Researcher: An isoleucine at the very end of the chain offers a greasy foothold in an otherwise highly charged site. The target is a thiol peroxidase from Carnobacteriaceae: MEVKMKGEPHQTSGNIPEKGHQAPDFEAITLNDRVVHIEDYEGEVVLISVFPDIGTSTCSRQTEEFNNWASKLDDVRILSISTNTKDEQQQWCVGKEIKMDMLRDANRSFGKAYGVFIEDMDKLARSVFVVDRKGQIVYREIVEEMSGEPNYENAVAAARQALANI

The starting design is a helical minibinder of 86 residues: LRRLFRLLFFEQRILRRAERRFRRLVFRYNQENGGPFSLDEALQRAPGGAEGEIVRTYDRIQRAKERIRRVLRRIERALREIERAQ

Predicted structure:
């Protein structure tokens, strides 16, 4: 899929999972150096916030917005994922009360499985996914111009709807 | 109230499945590695492989229990509201 950074075209690799399908597995690493997989969140509604670089103003705002929603959305697990290093994530977290899981796509497993890895940048395309309690994709948004922000209201609405469905 | 009981039943199924998996993984680990699995040590090491799978399953159990506690608190509130209305 083509995405743009300030109008410059880049290509994602792989296939973006379809709404209604099982969320692909991935392997990612927490700030406590623990490995996680999508199956570890079974039973939870999961909102996955994806961005290219936490060190930029847009990515930082996306991460802060979802961190704020994490305090307001009981029973929604919010994951923040990028190819950033542990040190970069820790630096972003300084002075903040973190309510979400900060994940590193260290082996690019997430980016490849979700079709959002940009090989020439070694980064993840800005996107949001919502996964229901049964592990199915119920929302996907790929931000075509990566300098822009995702639709926070639509993502949160999808998560609330998934909470209501059993 | 019916929705909350459906959610409770769903979460109890998730918990039971995770508990069974945990027991199977620990049993297999002990058979294959000649020694007892130590959860405390594994939690400190952040392991991969078979130990990592056991730790992840333990974490799923704990998260399901927390969700059950939250659902039970919501059921308790709903029952108290019904009592006050009587």
């Amino acid at each position: 899929m083509e995405v743009k950074m300030k109008g410059e075209p880049h290509q994602t690799s792989g296939n973006i999972p379809e709404k209604g399908h099982q969320a692909p597995d991935f392997e990612a690493i927490t700030l406590n150096d623990r490995v996680v997989h999508i199956e570890d969140y079974e039973g939870e509604v999961v909102l996955i916030s994806v961005f290219p670089d936490i060190g930029t103003s847009t990515c930082s705002r996306q991460t802060e917005e979802f961190n704020n929603w994490a305090s307001k959305l009981d029973d929604v697990r919010i994951l923040s994922i990028s190819t950033n290093t542990k040190d970069e994530q820790q630096q972003w977290c300084v002075g903040k009360e973190i309510k979400m899981d900060m994940l590193r796509d260290a082996n690019r497993s997430f980016g490849k499985a979700y079709g959002v890895f940009i090989e020439d940048m070694d980064k993840l395309a800005r996107s949001v996914f919502v996964v229901d309690r049964k592990g199915q994709i119920v929302y996907r948004e790929i931000v075509e111009e990566m300098s822009g922000e995702p639709n926070y209201e639509n993502a949160v609405a999808a998560a609330r709807q998934a909470l209501a469905n059993i | 109230l019916r929705r909350l009981f459906r959610l409770l039943f769903f979460e109890q199924r998730i918990l039971r499945r995770a508990e069974r998996r945990f027991r199977r993984l620990v049993f297999r680990y002990n058979q294959e590695n000649g020694g007892p699995f130590s959860l405390d040590e594994a939690l400190q090491r952040a392991p991969g492989g078979a130990e990592g799978e056991i730790v992840r399953t333990y974490d799923r159990i704990q998260r399901a229990k927390e969700r059950i506690r939250r659902v039970l608190r919501r059921i308790e509130r709903a029952l108290r509201e019904i009592e006050r209305a009587q």

Modeller: Every structure and effect here is computed, and none is confirmed by experiment. Binder helix 1 runs past the target's terminal Ile166, Arg133 and Lys134. Helix 3 faces the target's acidic Asp40, Glu42, Glu44 and Asp75, while helix 2 meets its Arg34. Each mutant is compared with the parent sequence, meaning the best design so far.

Researcher: Binder Ile14, in helix 1, rests against target Glu42. If the parent sequence acquires I14V, which way does binding move?

Modeller: Probably nowhere, so the parent stays. Val14 lies against target Gly43 instead, as does binder Phe10. A slightly smaller branched side chain seems adequate here.

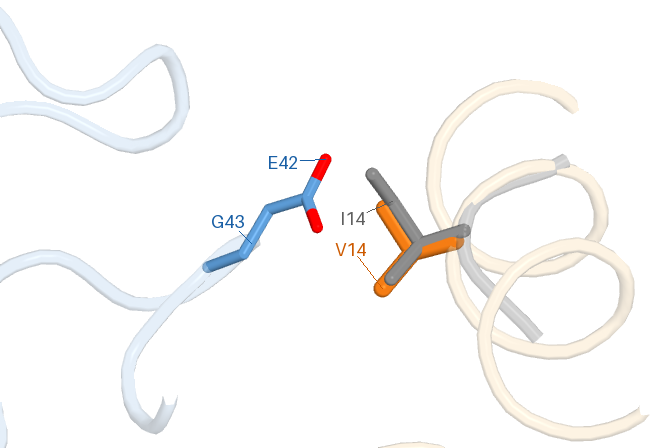
I14V beside target Glu42 and Gly43, with the old side chain gray, the new one orange and target residues blue. Throughout, dashed lines are the polar contacts of just the one model drawn; the discussion ignores those that don't recur across predictions.

Researcher: Binder Arg17 forms a salt bridge with target Glu42, and Arg60 in helix 3 leans on target Asp40. Does R17Y/R60Y weaken binding?

Modeller: Yes, the prediction is weaker, with no reliable placement of the binder. Removing two positive charges beside an acidic patch is a plausible cause, though their shares can't be separated.

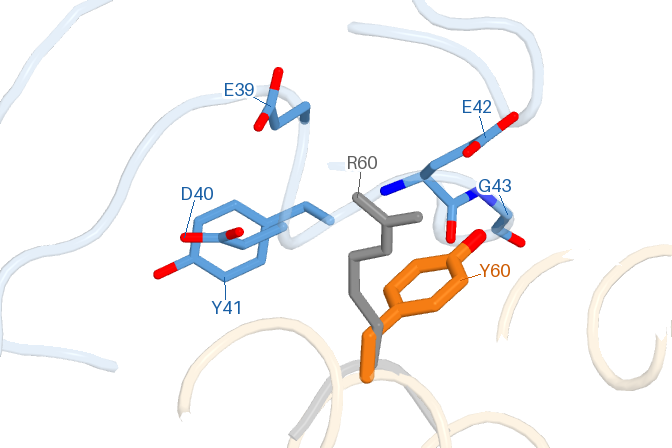
R60Y overlaid on the parent pose, near target Glu39 through Gly43.

Researcher: Binder Asp59, in helix 3, pairs with target Arg34. What is your verdict on D59F?

Modeller: Favourable; predicted binding goes up, and the mutation is kept. Phe59 packs against Arg34, and binder Arg56 gains a salt bridge to target Glu39. An aromatic face can suit arginine, and shedding a negative charge may help near so many target acids.

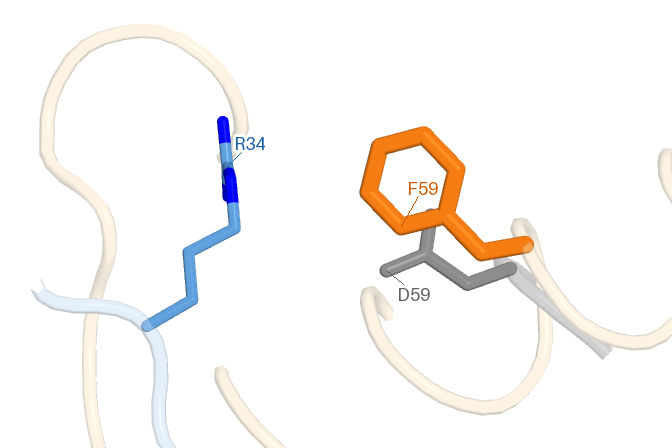
D59F beside target Arg34.

Researcher: Binder Arg3, in helix 1, hydrogen-bonds to the backbone of target Leu163 and Ala164. Arg67, in helix 3, lies on target Gly43 and bridges to Glu44. Does R3Y/R67Y weaken or strengthen binding?

Modeller: It weakens predicted binding sharply, and no dependable pose emerges. Tyrosine can't replace Arg67's charge pairing, which may matter, but either mutation could contribute.

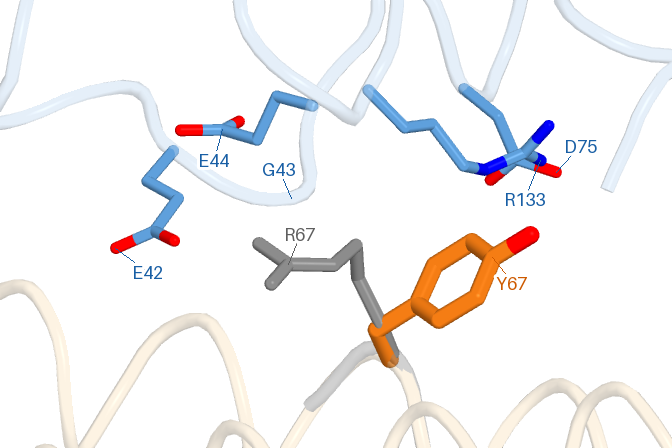
R67Y overlaid on the parent pose, near target Glu42, Gly43, Glu44 and Asp75.

Researcher: Binder Phe10 nestles among target Gly43, Arg133, Lys134 and Ile166, and Arg3 still holds the backbone near the target's end. Where would R3I/F10Q take binding?

Modeller: Downward, most likely. Ile3 only grazes Ile166, and Gln10 hardly reaches Arg133 or Ile166. Losing the ring's broad packing could explain it, though Arg3's hydrogen bonds go too.

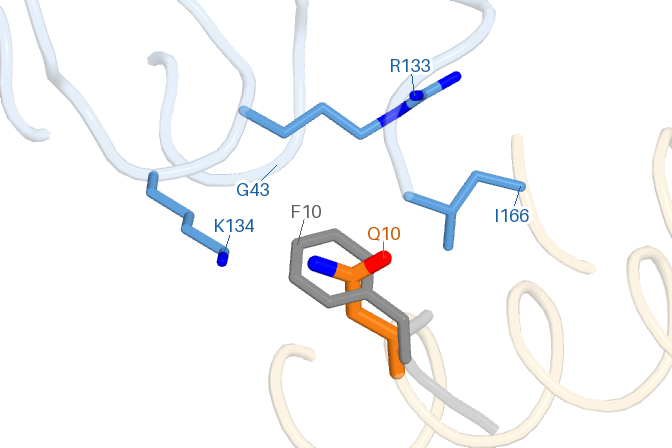
F10Q among target Gly43, Arg133, Lys134 and Ile166.

Researcher: Binder Glu11, in helix 1, just brushes target Gly43 and Arg133. Does changing it along with Arg3, as R3W/E11F, weaken binding?

Modeller: No, it strengthens predicted binding, and both mutations enter the parent sequence. Trp3 packs on target Ala164, while Phe11 remains at the fringe. Binder Arg67 picks up a salt bridge to target Asp75 as Arg70 loses one. The large ring may suit the target's nonpolar end, but removing Glu11's charge could also help.

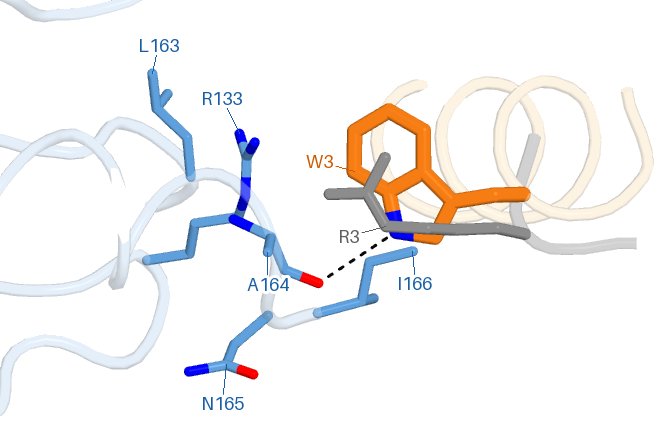
R3W near target Arg133 and Leu163 through Ile166.

Researcher: Binder Arg17 still pairs with target Glu42. How do you judge R17Q alone?

Modeller: Unfavourable; predicted binding drops. Gln17 scarcely meets Glu42, and a restored bridge from binder Arg70 to target Asp75 doesn't compensate. This position seems to need charge and reach, which fits the earlier tyrosine mutant too.

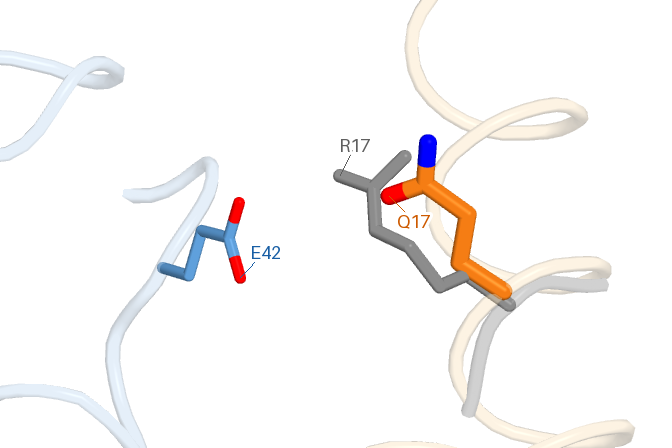
R17Q beside target Glu42.

Researcher: Binder Arg60 now touches target Asp40 and bridges to Glu42. Arg70, in helix 3, hydrogen-bonds to the backbone of target Asp74. Is R60Y/R70L weaker or stronger?

Modeller: Weaker, in the prediction. Tyr60 packs on Asp40 and Glu42 and bonds to the latter's backbone, but the salt bridge is gone. Leu70 finds no lasting partner, and binder Ile14 and Arg63 lose some packing. The added contacts apparently don't repay the loss of two positive charges.

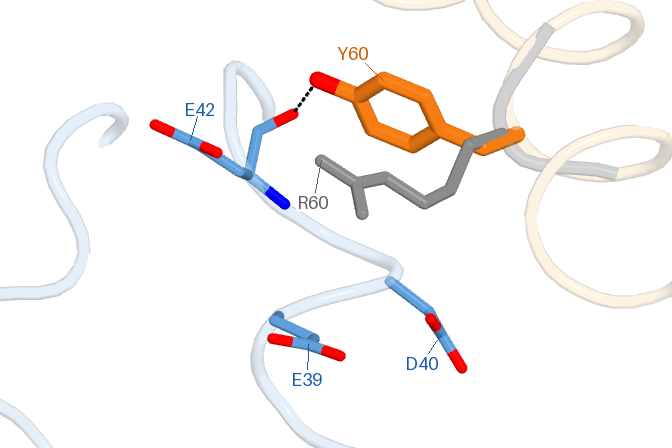
R60Y near target Glu39, Asp40 and Glu42.

Researcher: Binder Phe11 sits loosely by target Gly43 and Arg133, and Arg60 has its bridge to target Glu42. Which way would F11Q/R60K send binding?

Modeller: Upward, most likely, and this becomes the parent sequence. Gln11 hydrogen-bonds to the Gly43 backbone. Lys60 keeps the Glu42 bridge and bonds to the backbone of target Glu39. Helix 1 also gains packing on target Arg133, Lys134 and Ile166, although binder Arg67 loses some contacts. Either new hydrogen bond could contribute.

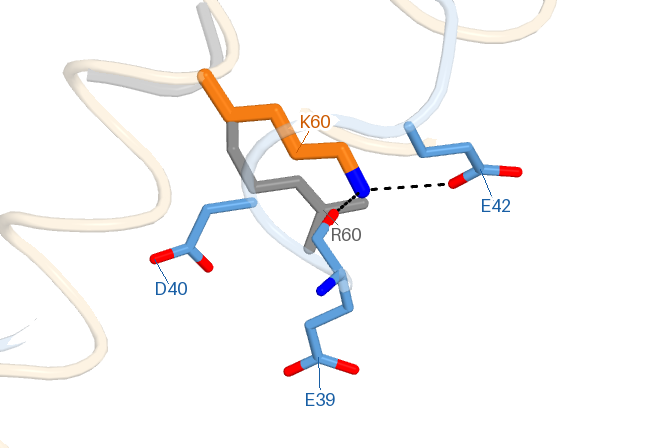
R60K near target Glu39, Asp40 and Glu42.

Researcher: Binder Arg56, in helix 3, lies against target His37 and bridges to both Glu39 and Asp40. Does R56K weaken binding?

Modeller: Yes, greatly, according to the prediction, which no longer settles on a pose. Charge alone seems insufficient. Arginine's broad, flat tip can probably engage both acids and the histidine in a way lysine's cannot.

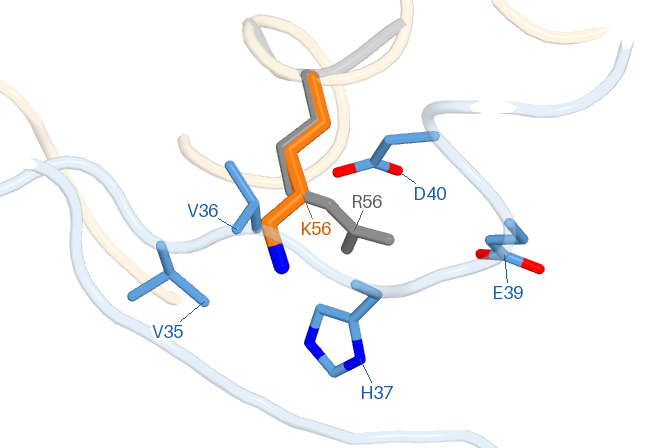
R56K overlaid on the parent pose, near target His37, Glu39 and Asp40.

Researcher: Binder Phe10 packs on target Arg133, Lys134 and Ile166, while Lys60 holds target Glu39 and Glu42. What about F10R/K60R?

Modeller: Very unfavourable; predicted binding plunges and the binder's placement is uncertain. Earlier parents tolerate Arg60, so suspicion falls on Arg10, which would put a positive charge beside two basic target residues. That remains an inference.

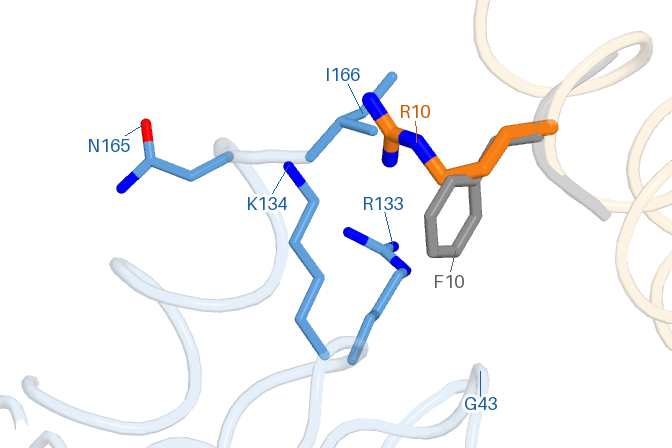
F10R overlaid on the parent pose, near target Arg133, Lys134 and Ile166.

Researcher: Binder Leu7, in helix 1, packs on target Arg133 and Ile166, and Arg56 spans target His37, Glu39 and Asp40. Does L7K/R56M weaken or strengthen binding?

Modeller: It is predicted to weaken it severely, leaving no trustworthy pose. Methionine can't form Arg56's salt bridges, and Lys7 would bring like charge toward Arg133. Both are plausible liabilities.

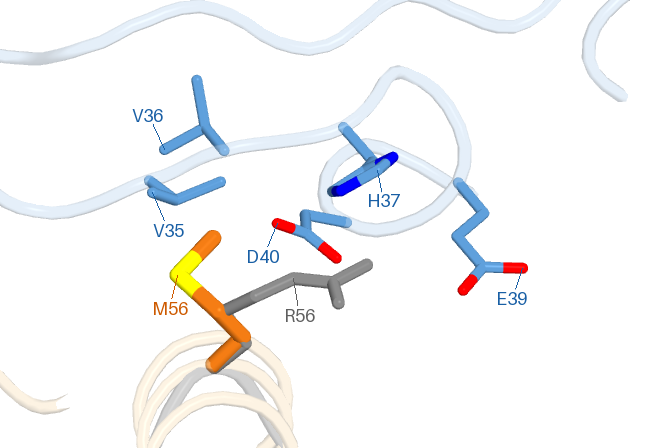
R56M overlaid on the parent pose, near target His37, Glu39 and Asp40.

Researcher: Binder Leu43, in helix 2, uses its backbone to hydrogen-bond with target Arg34. Suppose it changes together with Leu7, as L7V/L43M. Where does binding go?

Modeller: Down, most likely. Met43 preserves the backbone bond. Val7 keeps target Ile166 but loses Arg133, and binder Trp3 slips off Ile166. That suggests valine is too short, although Met43 isn't cleared.

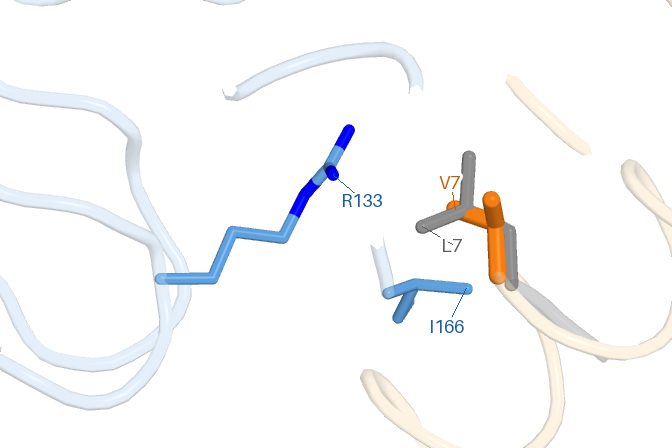
L7V beside target Arg133 and Ile166.

Researcher: With binder Ile14 resting on target Glu42 and Leu43 bonded to target Arg34, does I14A/L43A weaken binding?

Modeller: Yes, by a wide margin in the prediction, and no convincing pose remains. Alanine could still make the backbone bond, so that contact doesn't explain it. Valine suffices at position 14, but two alanines may remove too much bulk from the interface or the binder's own core.

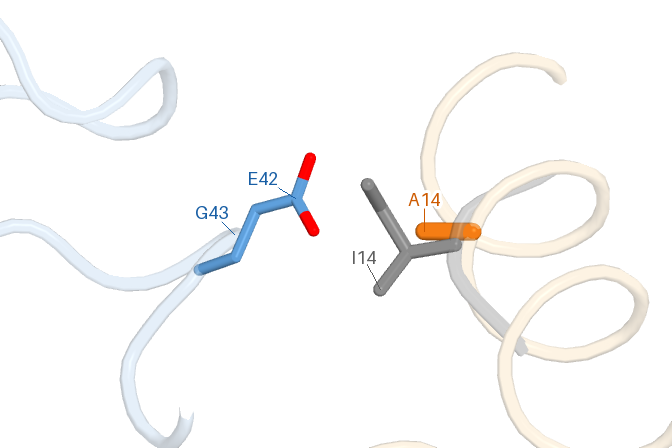
I14A overlaid on the parent pose, near target Glu42 and Gly43.

Researcher: Binder Arg6, in helix 1, touches target Ile166, and Leu7 touches both that residue and Arg133. What is your verdict on R6Y/L7F?

Modeller: Strongly unfavourable for predicted binding. Tyr6 still packs on Ile166, but Phe7 retains only Arg133. Two rings may crowd this corner, though the modest contact change doesn't account for so large a drop.

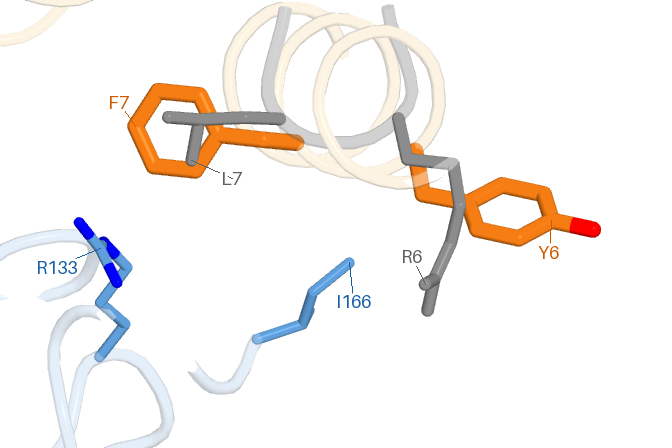
R6Y/L7F beside target Arg133 and Ile166.

Researcher: Binder Arg70 currently forms a salt bridge with target Asp75. Does R70N weaken or strengthen binding?

Modeller: Neither; predicted binding is steady, and the parent stays. Asn70 makes only glancing contact with Asp75. The bridge comes and goes between designs, so it is probably peripheral.

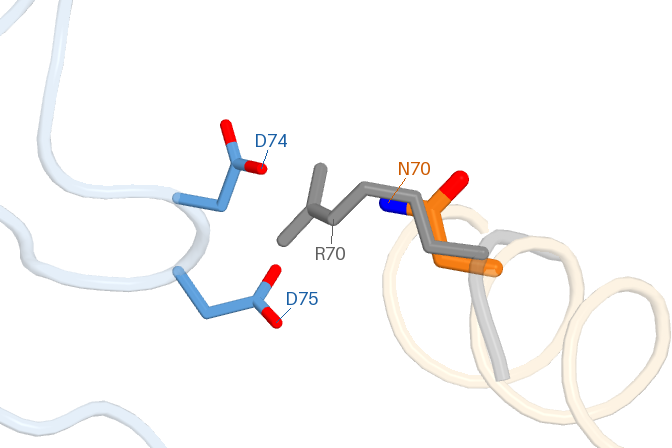
R70N near target Asp74 and Asp75.

Researcher: Binder Gln11 hydrogen-bonds to the backbone of target Gly43. If the parent sequence takes Q11L, which way does binding move?

Modeller: Downward, most likely. Leu11 packs on Gly43 but can't make that bond. Binder Arg67 also loses its hold on Gly43 and the Glu42 backbone, and sits near the like charge of target Arg77. A polar partner appears to suit this loop better than a greasy one.

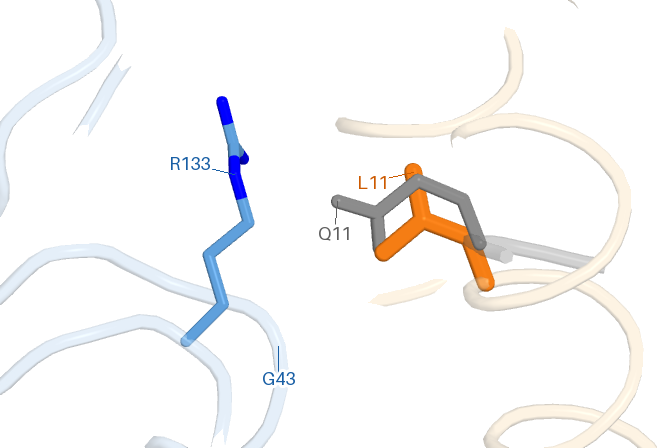
Q11L near target Gly43 and Arg133.

Researcher: Which design comes out best overall?

Modeller: The one carrying R3W/E11Q/D59F/R60K. It has a confidently modelled interface and is predicted to bind far better than the start: LRWLFRLLFFQQRILRRAERRFRRLVFRYNQENGGPFSLDEALQRAPGGAEGEIVRTYFKIQRAKERIRRVLRRIERALREIERAQ

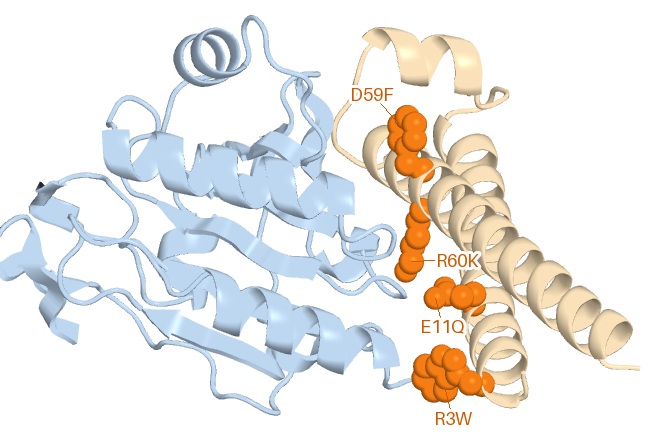
The final complex, with the target pale blue, the binder pale orange and side chains that differ from the start as orange spheres.

Researcher: What does this target want from a binder?

Modeller: Along its acidic stretch, the predictions favour positive side chains: binder Arg56 against target His37, Glu39 and Asp40, and Arg17 and Lys60 against Glu42. Binder Arg63 and Arg67 pair with target Glu44, though neither is changed alone. Position 70 looks more forgiving.

Around target Ala164, Ile166, Arg133 and Lys134, they favour well-fitted nonpolar packing from binder Trp3, Leu7 and Phe10, with the caveat that these positions only change in double mutants. They also prefer phenylalanine at 59 against target Arg34, glutamine at 11 for the target Gly43 backbone, and isoleucine or valine at 14.

They argue against replacing Arg56, even with lysine, neutralising position 17 or putting leucine at 11. Less certainly, they discourage positive charges at 7 and 10, paired rings at 6 and 7, and trimming both 14 and 43 to alanine.